# Designing a minibinder against a PatA-like N-terminal domain

The target is a PatA-like N-terminal domain-containing protein from unclassified Nitrospirota, and the sequence may cover just one domain of it.

Target sequence: MATGTLTVRTADAEKSVHMKDGQIIYASSTDAQDRLGEILIKDGKLSRENLETALQLHKRAGGFKKLGALLVEKGFVGPKELFAGLKIQVKEIIYSLFLEESAQYRFEENLPPDIIQLQINIEELIVEIIQRIKQEA

Starting binder, 77 residues: MDEVERIIRAFFATAEDIIENSPGSYEDVIEKLEEPKREAEREVKKYATDEQYKFLKNALAFAMIYLKIAAKQKFSQ

In silico complex, binder last:
Amino acid sequence: MATGTLTVRTADAEKSVHMKDGQIIYASSTDAQDRLGEILIKDGKLSRENLETALQLHKRAGGFKKLGALLVEKGFVGPKELFAGLKIQVKEIIYSLFLEESAQYRFEENLPPDIIQLQINIEELIVEIIQRIKQEA
Amino acid sequence: MDEVERIIRAFFATAEDIIENSPGSYEDVIEKLEEPKREAEREVKKYATDEQYKFLKNALAFAMIYLKIAAKQKFSQ
């Protein structure tokens, strides 16, 4: 039932978690490197050459167009592969929250316009993240 | 970590039941969530290193924030 934006402020960053009808639909962070391209390469969905091309186009666009949109427009990834990569990116942002020693939380019942709408169950996400620390032990 | 997963799922099941079925105000309901959270913290500690425990406490804190928001929006209807 949760709908809105949870903003998490840490010493070095501001992270946002967007929720709709009790599910996480997207997340972002001000300190995020552009992880989407590297995630897609690691998942075998994008070549490094095509990523470099897209990054140059993204840089020339001056931030008017999202990297993910450029990747799909140029045919470098399919829409399904983009959504899978975005889910991994969201999981990495939430994982990073669990590493924070001190955070200030704020919730607003608003969602930004035109945001991507993934469907990530929060309980399942936490379980997946917890299983990750088992792998790293 | 199978034990930790079981503890986390039991916490969510208990918390969701409390939110859905408990009488009282929003404040009464969120107060009832504190003991399940503390119990989950105690239980995961048995299976975690000190470093893992810090991480798991933060995961439970995030879960609690979500659950309190979900409860608040339910009671505002």
């Amino acid at each position: 039932m949760a709908t809105g934006t949870l903003t998490v402020r840490t010493a070095d960053a501001e992270k946002s978690v967007h929720m709709k009808d009790g599910q996480i639909i997207y997340a972002s962070s001000t300190d995020a490197q552009d992880r989407l391209g590297e995630i897609l390469i690691k998942d075998g969905k994008l070549s490094r050459e095509n990523l470099e091309t897209a990054l140059q186009l993204h840089k020339r666009a001056g931030g008017f167009k999202k990297l993910g949109a450029l990747l799909v427009e140029k045919g470098f990834v399919g829409p399904k592969e983009l959504f899978a990569g975005l889910k991994i990116q969201v999981k990495e942002i939430i994982y990073s929250l669990f590493l924070e020693e001190s955070a200030q939380y704020r919730f607003e019942e608003n969602l930004p316009p035109d945001i991507i709408q993934l469907q990530i169950n929060i309980e399942e996400l936490i379980v997946e993240i917890i299983q990750r620390i088992k792998q790293e032990a | 970590m199978d034990e930790v997963e079981r503890i986390i799922r039991a916490f969510f099941a208990t918390a969701e039941d409390i939110i859905e079925n408990s009488p009282g105000s929003y404040e009464d309901v969120i107060e009832k969530l504190e003991e399940p959270k503390r119990e989950a913290e105690r239980e995961v500690k048995k299976y975690a290193t000190d470093e893992q425990y810090k991480f798991l406490k933060n995961a439970l804190a995030f879960a609690m924030i979500y659950l309190k928001i979900a409860a608040k929006q339910k009671f505002s209807q």

The site is largely hydrophobic. One target helix presents I122, I126, V127, I130 and I133, bordered by E123, E124, Q131 and K134. Beside it lie helical F98 and L99, and strand residues L6, V17, Y105 and F107. The binder lays helix 1 along the first of these surfaces and helix 3 across the wider patch.

All structures and binding effects here are computed, and only experiments could confirm them. Each candidate adds mutations to the reference, the best design so far, and replaces it only if predicted affinity is higher.

## Helix 3 and the hydrophobic patch

The first candidate is I30V+F55H+L56M, and predicted affinity rises. Binder F55 spreads over target Y95, F98, L99, I129 and I133, whereas the smaller, more polar histidine keeps only L99 and I133. Flexible M56 retains leucine's contacts with target I130 and I133 and also reaches K134. Position 30, in helix 2, makes no lasting target contact. The credit cannot be divided, and all three mutations enter the reference.

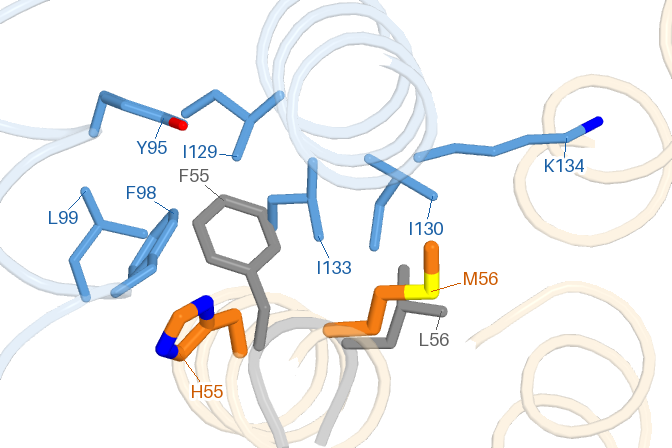
F55H and L56M near target F98, L99, I130, I133 and K134, with old side chains gray, new ones orange and target residues blue. In every panel, a dashed line is a polar contact in that particular model; the text follows the consensus of the predictions, so the two can differ.

With R9L+F62Y+I69F, predicted affinity falls sharply. Leucine at binder position 9 still touches target V127 but cannot form arginine's salt bridges to E123 and E124. Y62 keeps target F98, trading L6, V17 and I24 for V8 and L97, while F69 keeps F107 and loses A2. Lost charge pairing and a hydroxyl in a hydrophobic patch are both plausible costs.

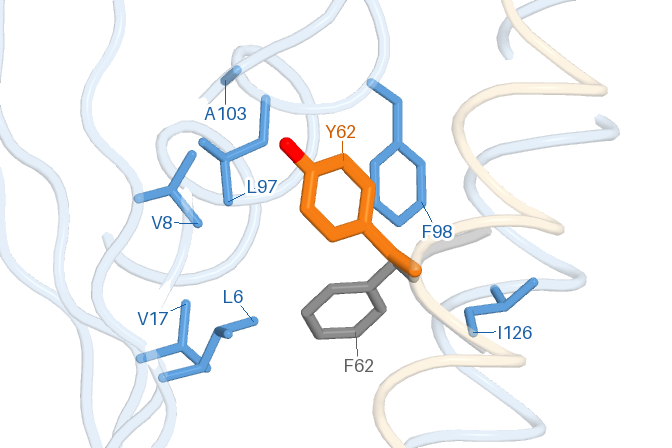
F62Y among target L6, V8, V17, L97 and F98.

V4D+M56Y+I69P also gives much lower predicted affinity. In helix 1, D4 gains a salt bridge to target K134 but gives up valine's packing against Q131. Y56 holds only target I130, and P69 only F107. Proline lacks the backbone hydrogen that a helix needs for hydrogen bonding, so it may also disturb helix 3.

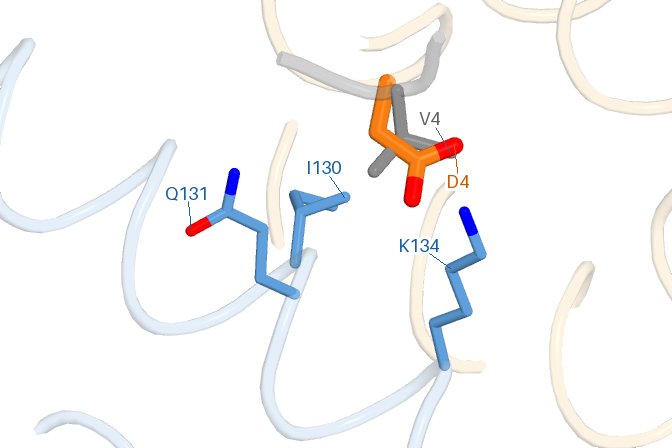
V4D beside target I130, Q131 and K134.

For F12V+M56V+Y66Q, predicted affinity falls steeply. In the reference, F12 rests on target E123 and I126, M56 on I130, I133 and K134, and Y66 on A2, G22 and I122. Shrinking all three probably removes too much packing, but the candidate has no reliable modelled placement, so its contacts cannot be read.

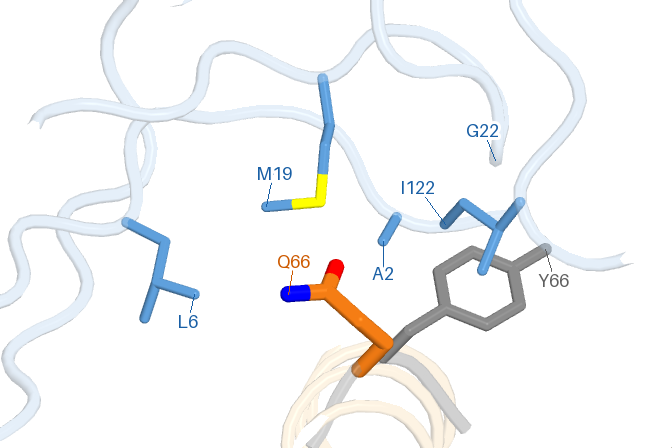
Y66Q with target A2, G22 and I122.

## Along the target's I122 to K134 helix

F12W+M56Y+A70L lowers predicted affinity. The larger W12 adds target I122 to phenylalanine's contacts, and L70 packs against target M1, which alanine only grazes. However, Y56 loses target K134, and binder I8 slips off I126 and V127. Extra bulk may be displacing neighbouring side chains.

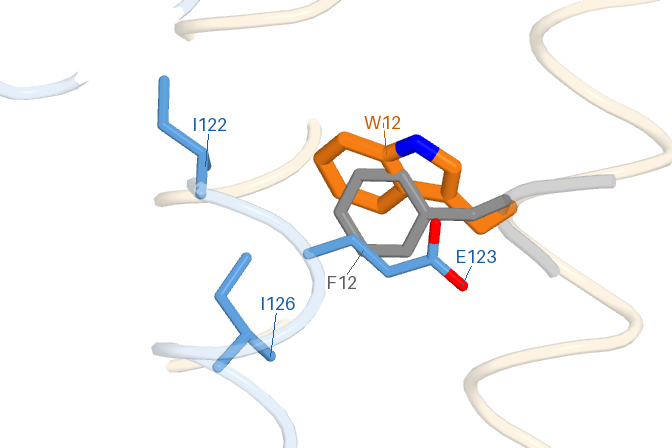
F12W against target I122, E123 and I126.

Predicted affinity is lower for F12W+A59P+I65V as well. W12 again reaches target I122, P59 adds I133 to alanine's F98 and I130, and V65 keeps L6 and Y105. Yet binder Q52, in helix 3, loses its packing and backbone hydrogen bond with target I133. A proline within that helix could be responsible, although F12W is common to this candidate and the previous one.

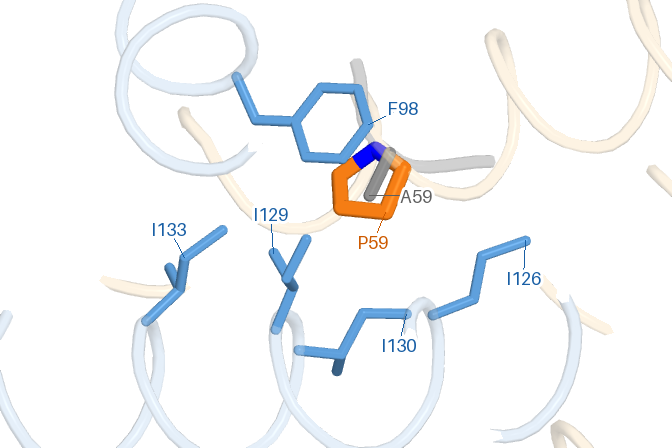
A59P near target F98, I130 and I133.

D2A+H55Y+M56S brings a large fall in predicted affinity. Alanine in the binder's opening loop cannot keep the hydrogen bond from D2 to target Q131. Y55 adds target F98, but little S56 only brushes I130 and leaves I133 and K134. Losing methionine's broad nonpolar contact is a likely contributor.

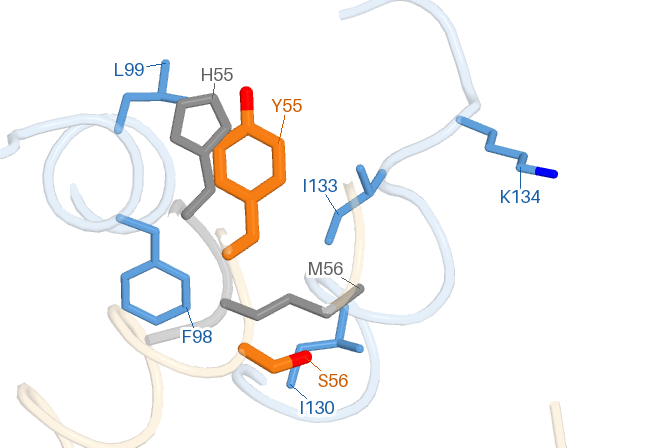
H55Y and M56S facing target F98, L99, I130, I133 and K134.

Under D2V+Y66R+I69V, predicted affinity is far lower. Binder position 2 again loses target Q131. R66 hydrogen bonds to the backbone of target G22 and keeps I122 but loses A2, while V69 preserves isoleucine's partners, A2 and F107. Replacing an aromatic ring with a charge may suit this mostly nonpolar corner poorly.

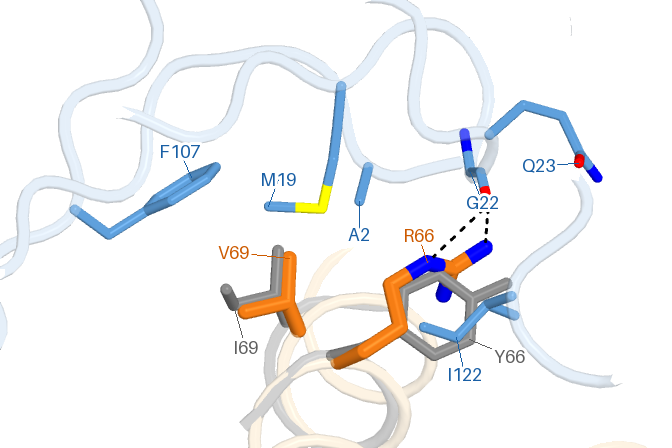
Y66R and I69V near target A2, G22, F107 and I122.

R9Y+F12N+Q52E sends predicted affinity down sharply. Y9 packs against target E123 and V127 without arginine's salt bridges. N12 hydrogen bonds to target E123 but leaves I126. E52 gains a salt bridge to target K134 while surrendering glutamine's hydrogen bonds to the backbone of I133, K134 and E136. Glutamine's amide can donate to backbone carbonyls, which a charged glutamate cannot do.

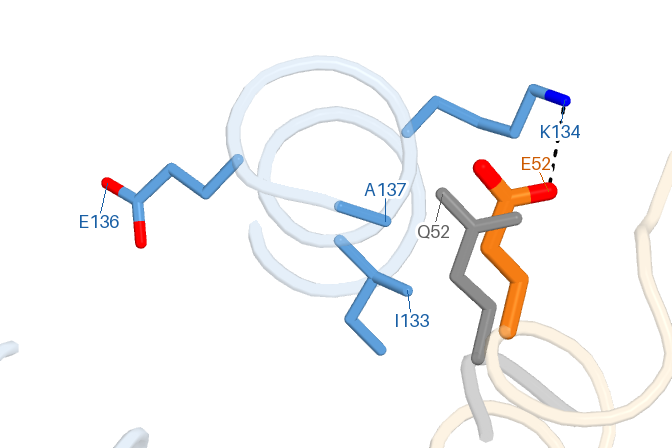
Q52E beside target I133, K134, E136 and A137.

## The polar borders

With E16I+A48V+H55Y, predicted affinity falls. I16 removes a negative charge that sits near target E123, and Y55 adds target A137 to histidine's L99 and I133. Loop position 48 stays clear of the target. These changes look harmless, but binder I8 loses target I126, Q52 loses its hydrogen bond to I133, and F62 trades I24 for I122. The contacts offer no clear cause.

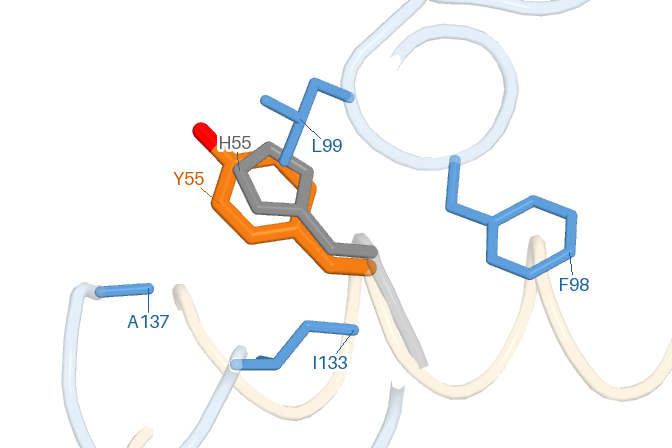
H55Y near target L99, I133 and A137.

V4I+E16D+H55Y leaves predicted affinity essentially unchanged, so the reference stays. I4 keeps target I130 and K134 but loses Q131, D16 remains a like charge near E123, and Y55 again reaches A137. Tyrosine can therefore be accommodated at position 55, at least with these partners, making it a weaker suspect for the earlier falls.

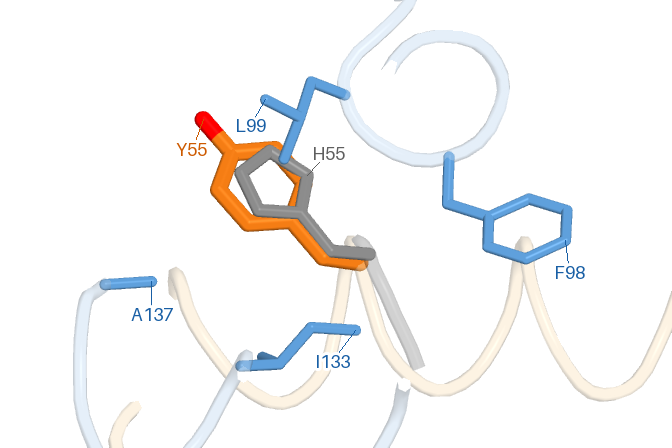
H55Y with target F98, L99, I133 and A137.

Predicted affinity falls a long way with E5T+I8E+I65L. In helix 1, T5 keeps target V127 and adds a hydrogen bond to Q131, while in helix 3, L65 keeps L6 and Y105. E8, however, retains only I130 of isoleucine's target partners I126, V127 and I130, and binder R9 loses its salt bridge to E123. A carboxylate against this hydrophobic stripe is the likeliest problem, because shedding its water is costly.

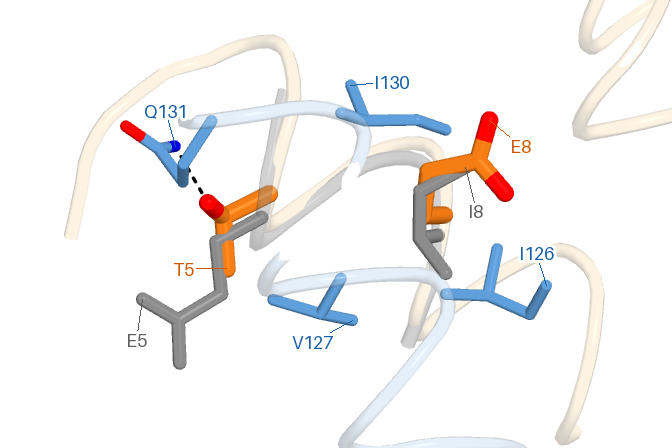
I8E and E5T along target I126, V127, I130 and Q131.

V4E+I8V+M64L raises predicted affinity. E4 preserves valine's packing on target I130, Q131 and K134 and adds a salt bridge to K134. Compared with the earlier aspartate, its longer side chain may make it easier to do both. V8 stays nonpolar and keeps target I126, V127 and I130, while position 64 remains out of contact. No mutation is isolated, and all three are carried into the new reference.

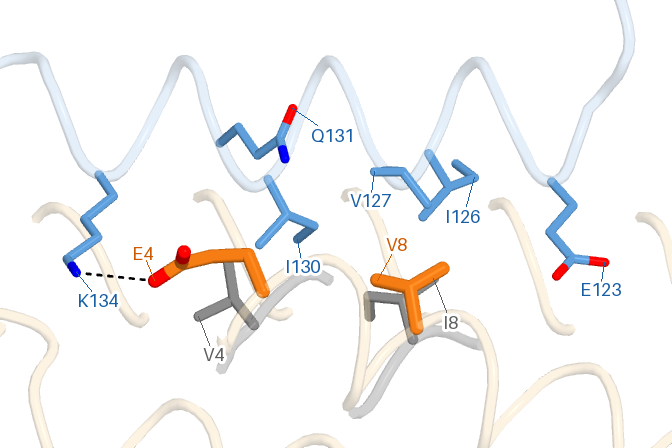
I8V and V4E facing target I126, V127, I130, Q131 and K134.

## The aromatic contacts and the binder's scaffold

Against this reference, F12Y+N58D+Y66F has lower predicted affinity. Y12 loses target I122. Binder N58 hydrogen bonds to the backbone of target F98 and E100, whereas D58, lacking the amide donor, only skims F98. F66 keeps target I122 but shifts from A2 and G22 to L6, V17 and M19, without tyrosine's hydrogen bond to G22. The added packing may not repay the lost backbone bonds.

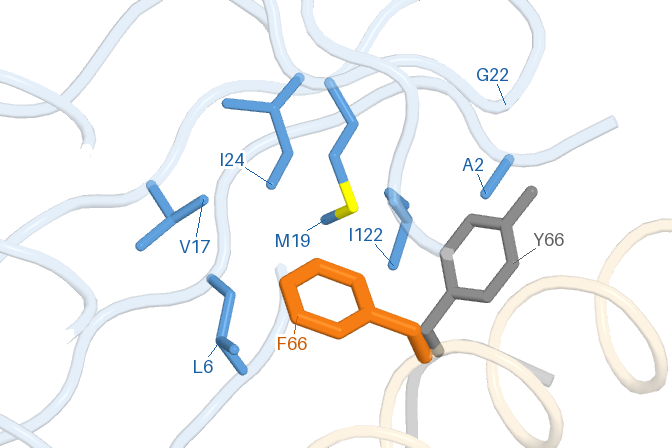
Y66F among target A2, L6, V17, M19, G22 and I122.

D2E+A59V+F62M lowers predicted affinity greatly. E2 keeps the charge but loses the hydrogen bond to target Q131. V59 adds target I126, I129 and I130 to alanine's F98, while M62 keeps L6 and F98 but loses V17 and I122. Binder Y66 also loses its bond to target G22. Crowding at position 59 and the missing ring at 62 could both unsettle helix 3.

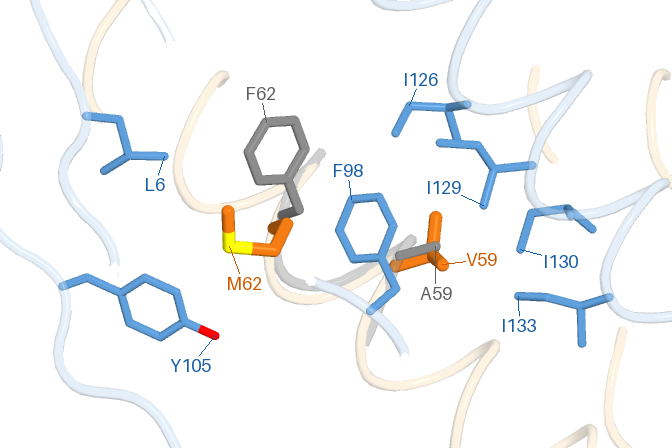
F62M and A59V near target L6, F98, I126, I129 and I130.

For K32E+E41L+A70S, predicted affinity is much lower. Positions 32 and 41, in helix 2, have no persistent target contact before or after. S70 gains a hydrogen bond to the backbone of target A2, which alanine only brushes. Elsewhere, binder E4 loses target Q131, V8 loses I130 and Y47 loses K134. An indirect effect through the binder's fold is possible, but the mutated residues' own contacts do not explain the fall.

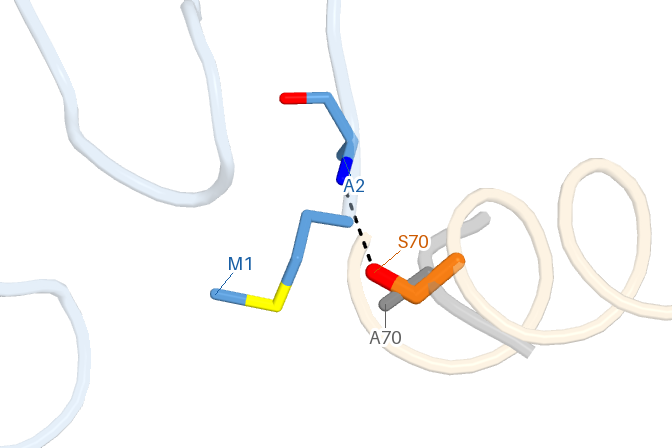
A70S beside target M1 and A2.

V8W+H55W+Q73F makes predicted affinity fall sharply. W8 keeps target I126 but turns from V127 and I130 toward E123. W55 leaves target L99 and spreads over Y95, F98, I129, I130 and I133. Near the end of helix 3, F73 packs on target M1 and A2 but lacks glutamine's hydrogen bond to the T3 backbone. These large rings may force a poorer overall fit.

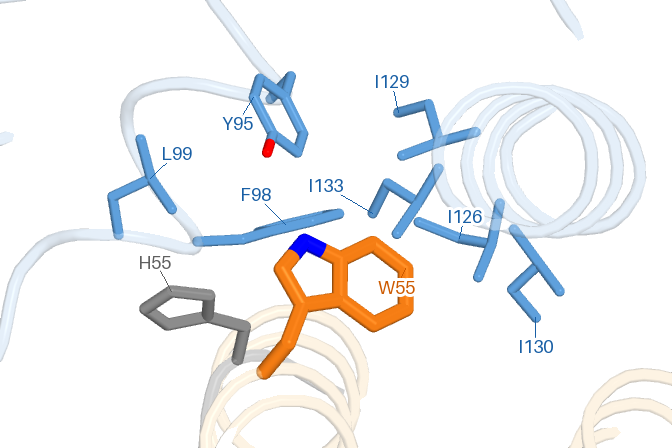
H55W among target Y95, F98, L99, I129, I130 and I133.

With F12N+E16H+H55Y, predicted affinity is again far lower. H16 removes the like charge near target E123, and Y55 keeps I133 but loses L99. N12 hydrogen bonds to target E123 at the expense of phenylalanine's packing on I122 and I126. Both candidates carrying F12N fall heavily, suggesting that this polar contact is a poor substitute for the ring.

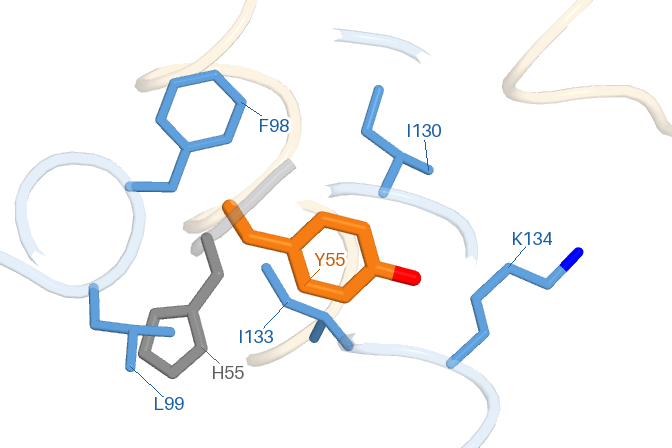
H55Y near target L99, I133 and K134.

V29I+K32E+A70S leaves predicted affinity about level, and the reference is kept. Helix 2 positions 29 and 32 stay away from the target, and S70, like alanine, only grazes target M1 and A2. Since K32E and A70S are tolerated here, E41L becomes the main suspect in their earlier combination, although V29I could be compensating.

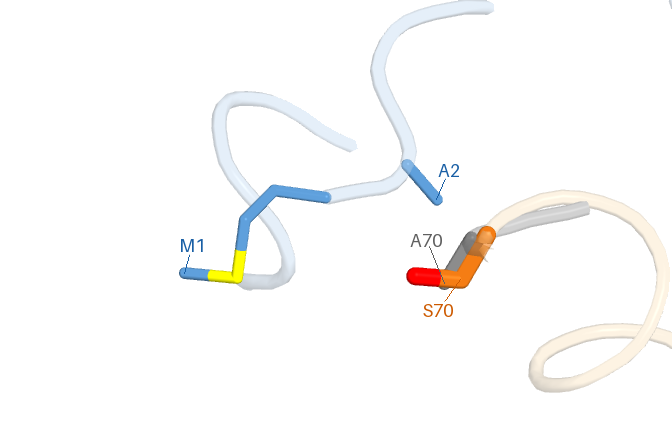
A70S next to target M1 and A2.

## The whole interface

The best design carries V4E+I8V+I30V+F55H+L56M+M64L. Its predicted affinity is higher than the starting binder's, and its interface is modelled with confidence.

Final binder: MDEEERIVRAFFATAEDIIENSPGSYEDVVEKLEEPKREAEREVKKYATDEQYKHMKNALAFALIYLKIAAKQKFSQ

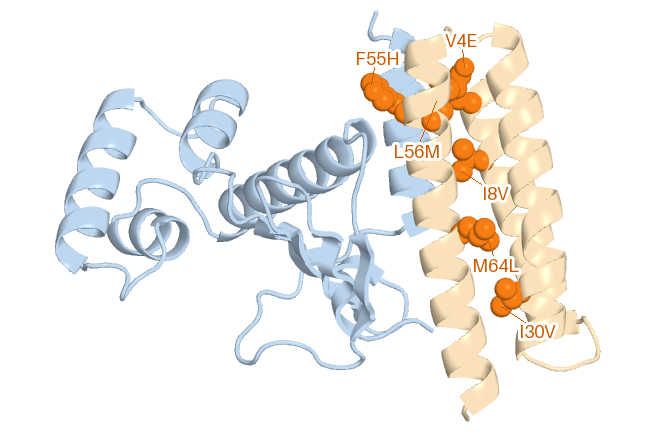
The final complex, with the target pale blue, the binder pale orange and side chains that differ from the start as orange spheres.

Because the mutations come in groups, the preferences at single positions are inferences. The predictions favor a nonpolar centre with well-matched side chains. On binder helix 1, that means a compact aliphatic residue at 8 against target I126, V127 and I130, and phenylalanine at 12 against I122 and I126. On helix 3, it means methionine at 56 against target I130 and I133, alanine at 59, and phenylalanine at 62 against L6, V17 and F98. Binder I65 and I69 cover target Y105 and F107, and histidine or tyrosine can serve at 55.

Around that centre, the predictions favor binder E4 paired with target K134, R9 with E123 and E124, and D2 with Q131. They also favor keeping binder Q52, N58, Y66 and Q73, whose side chains can donate hydrogen bonds to the target's backbone.

The changes to avoid, as far as the predictions show, are a charge at binder position 8 or 66, a small or polar replacement for F12, a short side chain at 56, proline within helix 3, and acids in place of the amides at 52 and 58. Tryptophans and other added bulk often reach more of the target while predicted affinity falls, so a new contact is best weighed against those it displaces.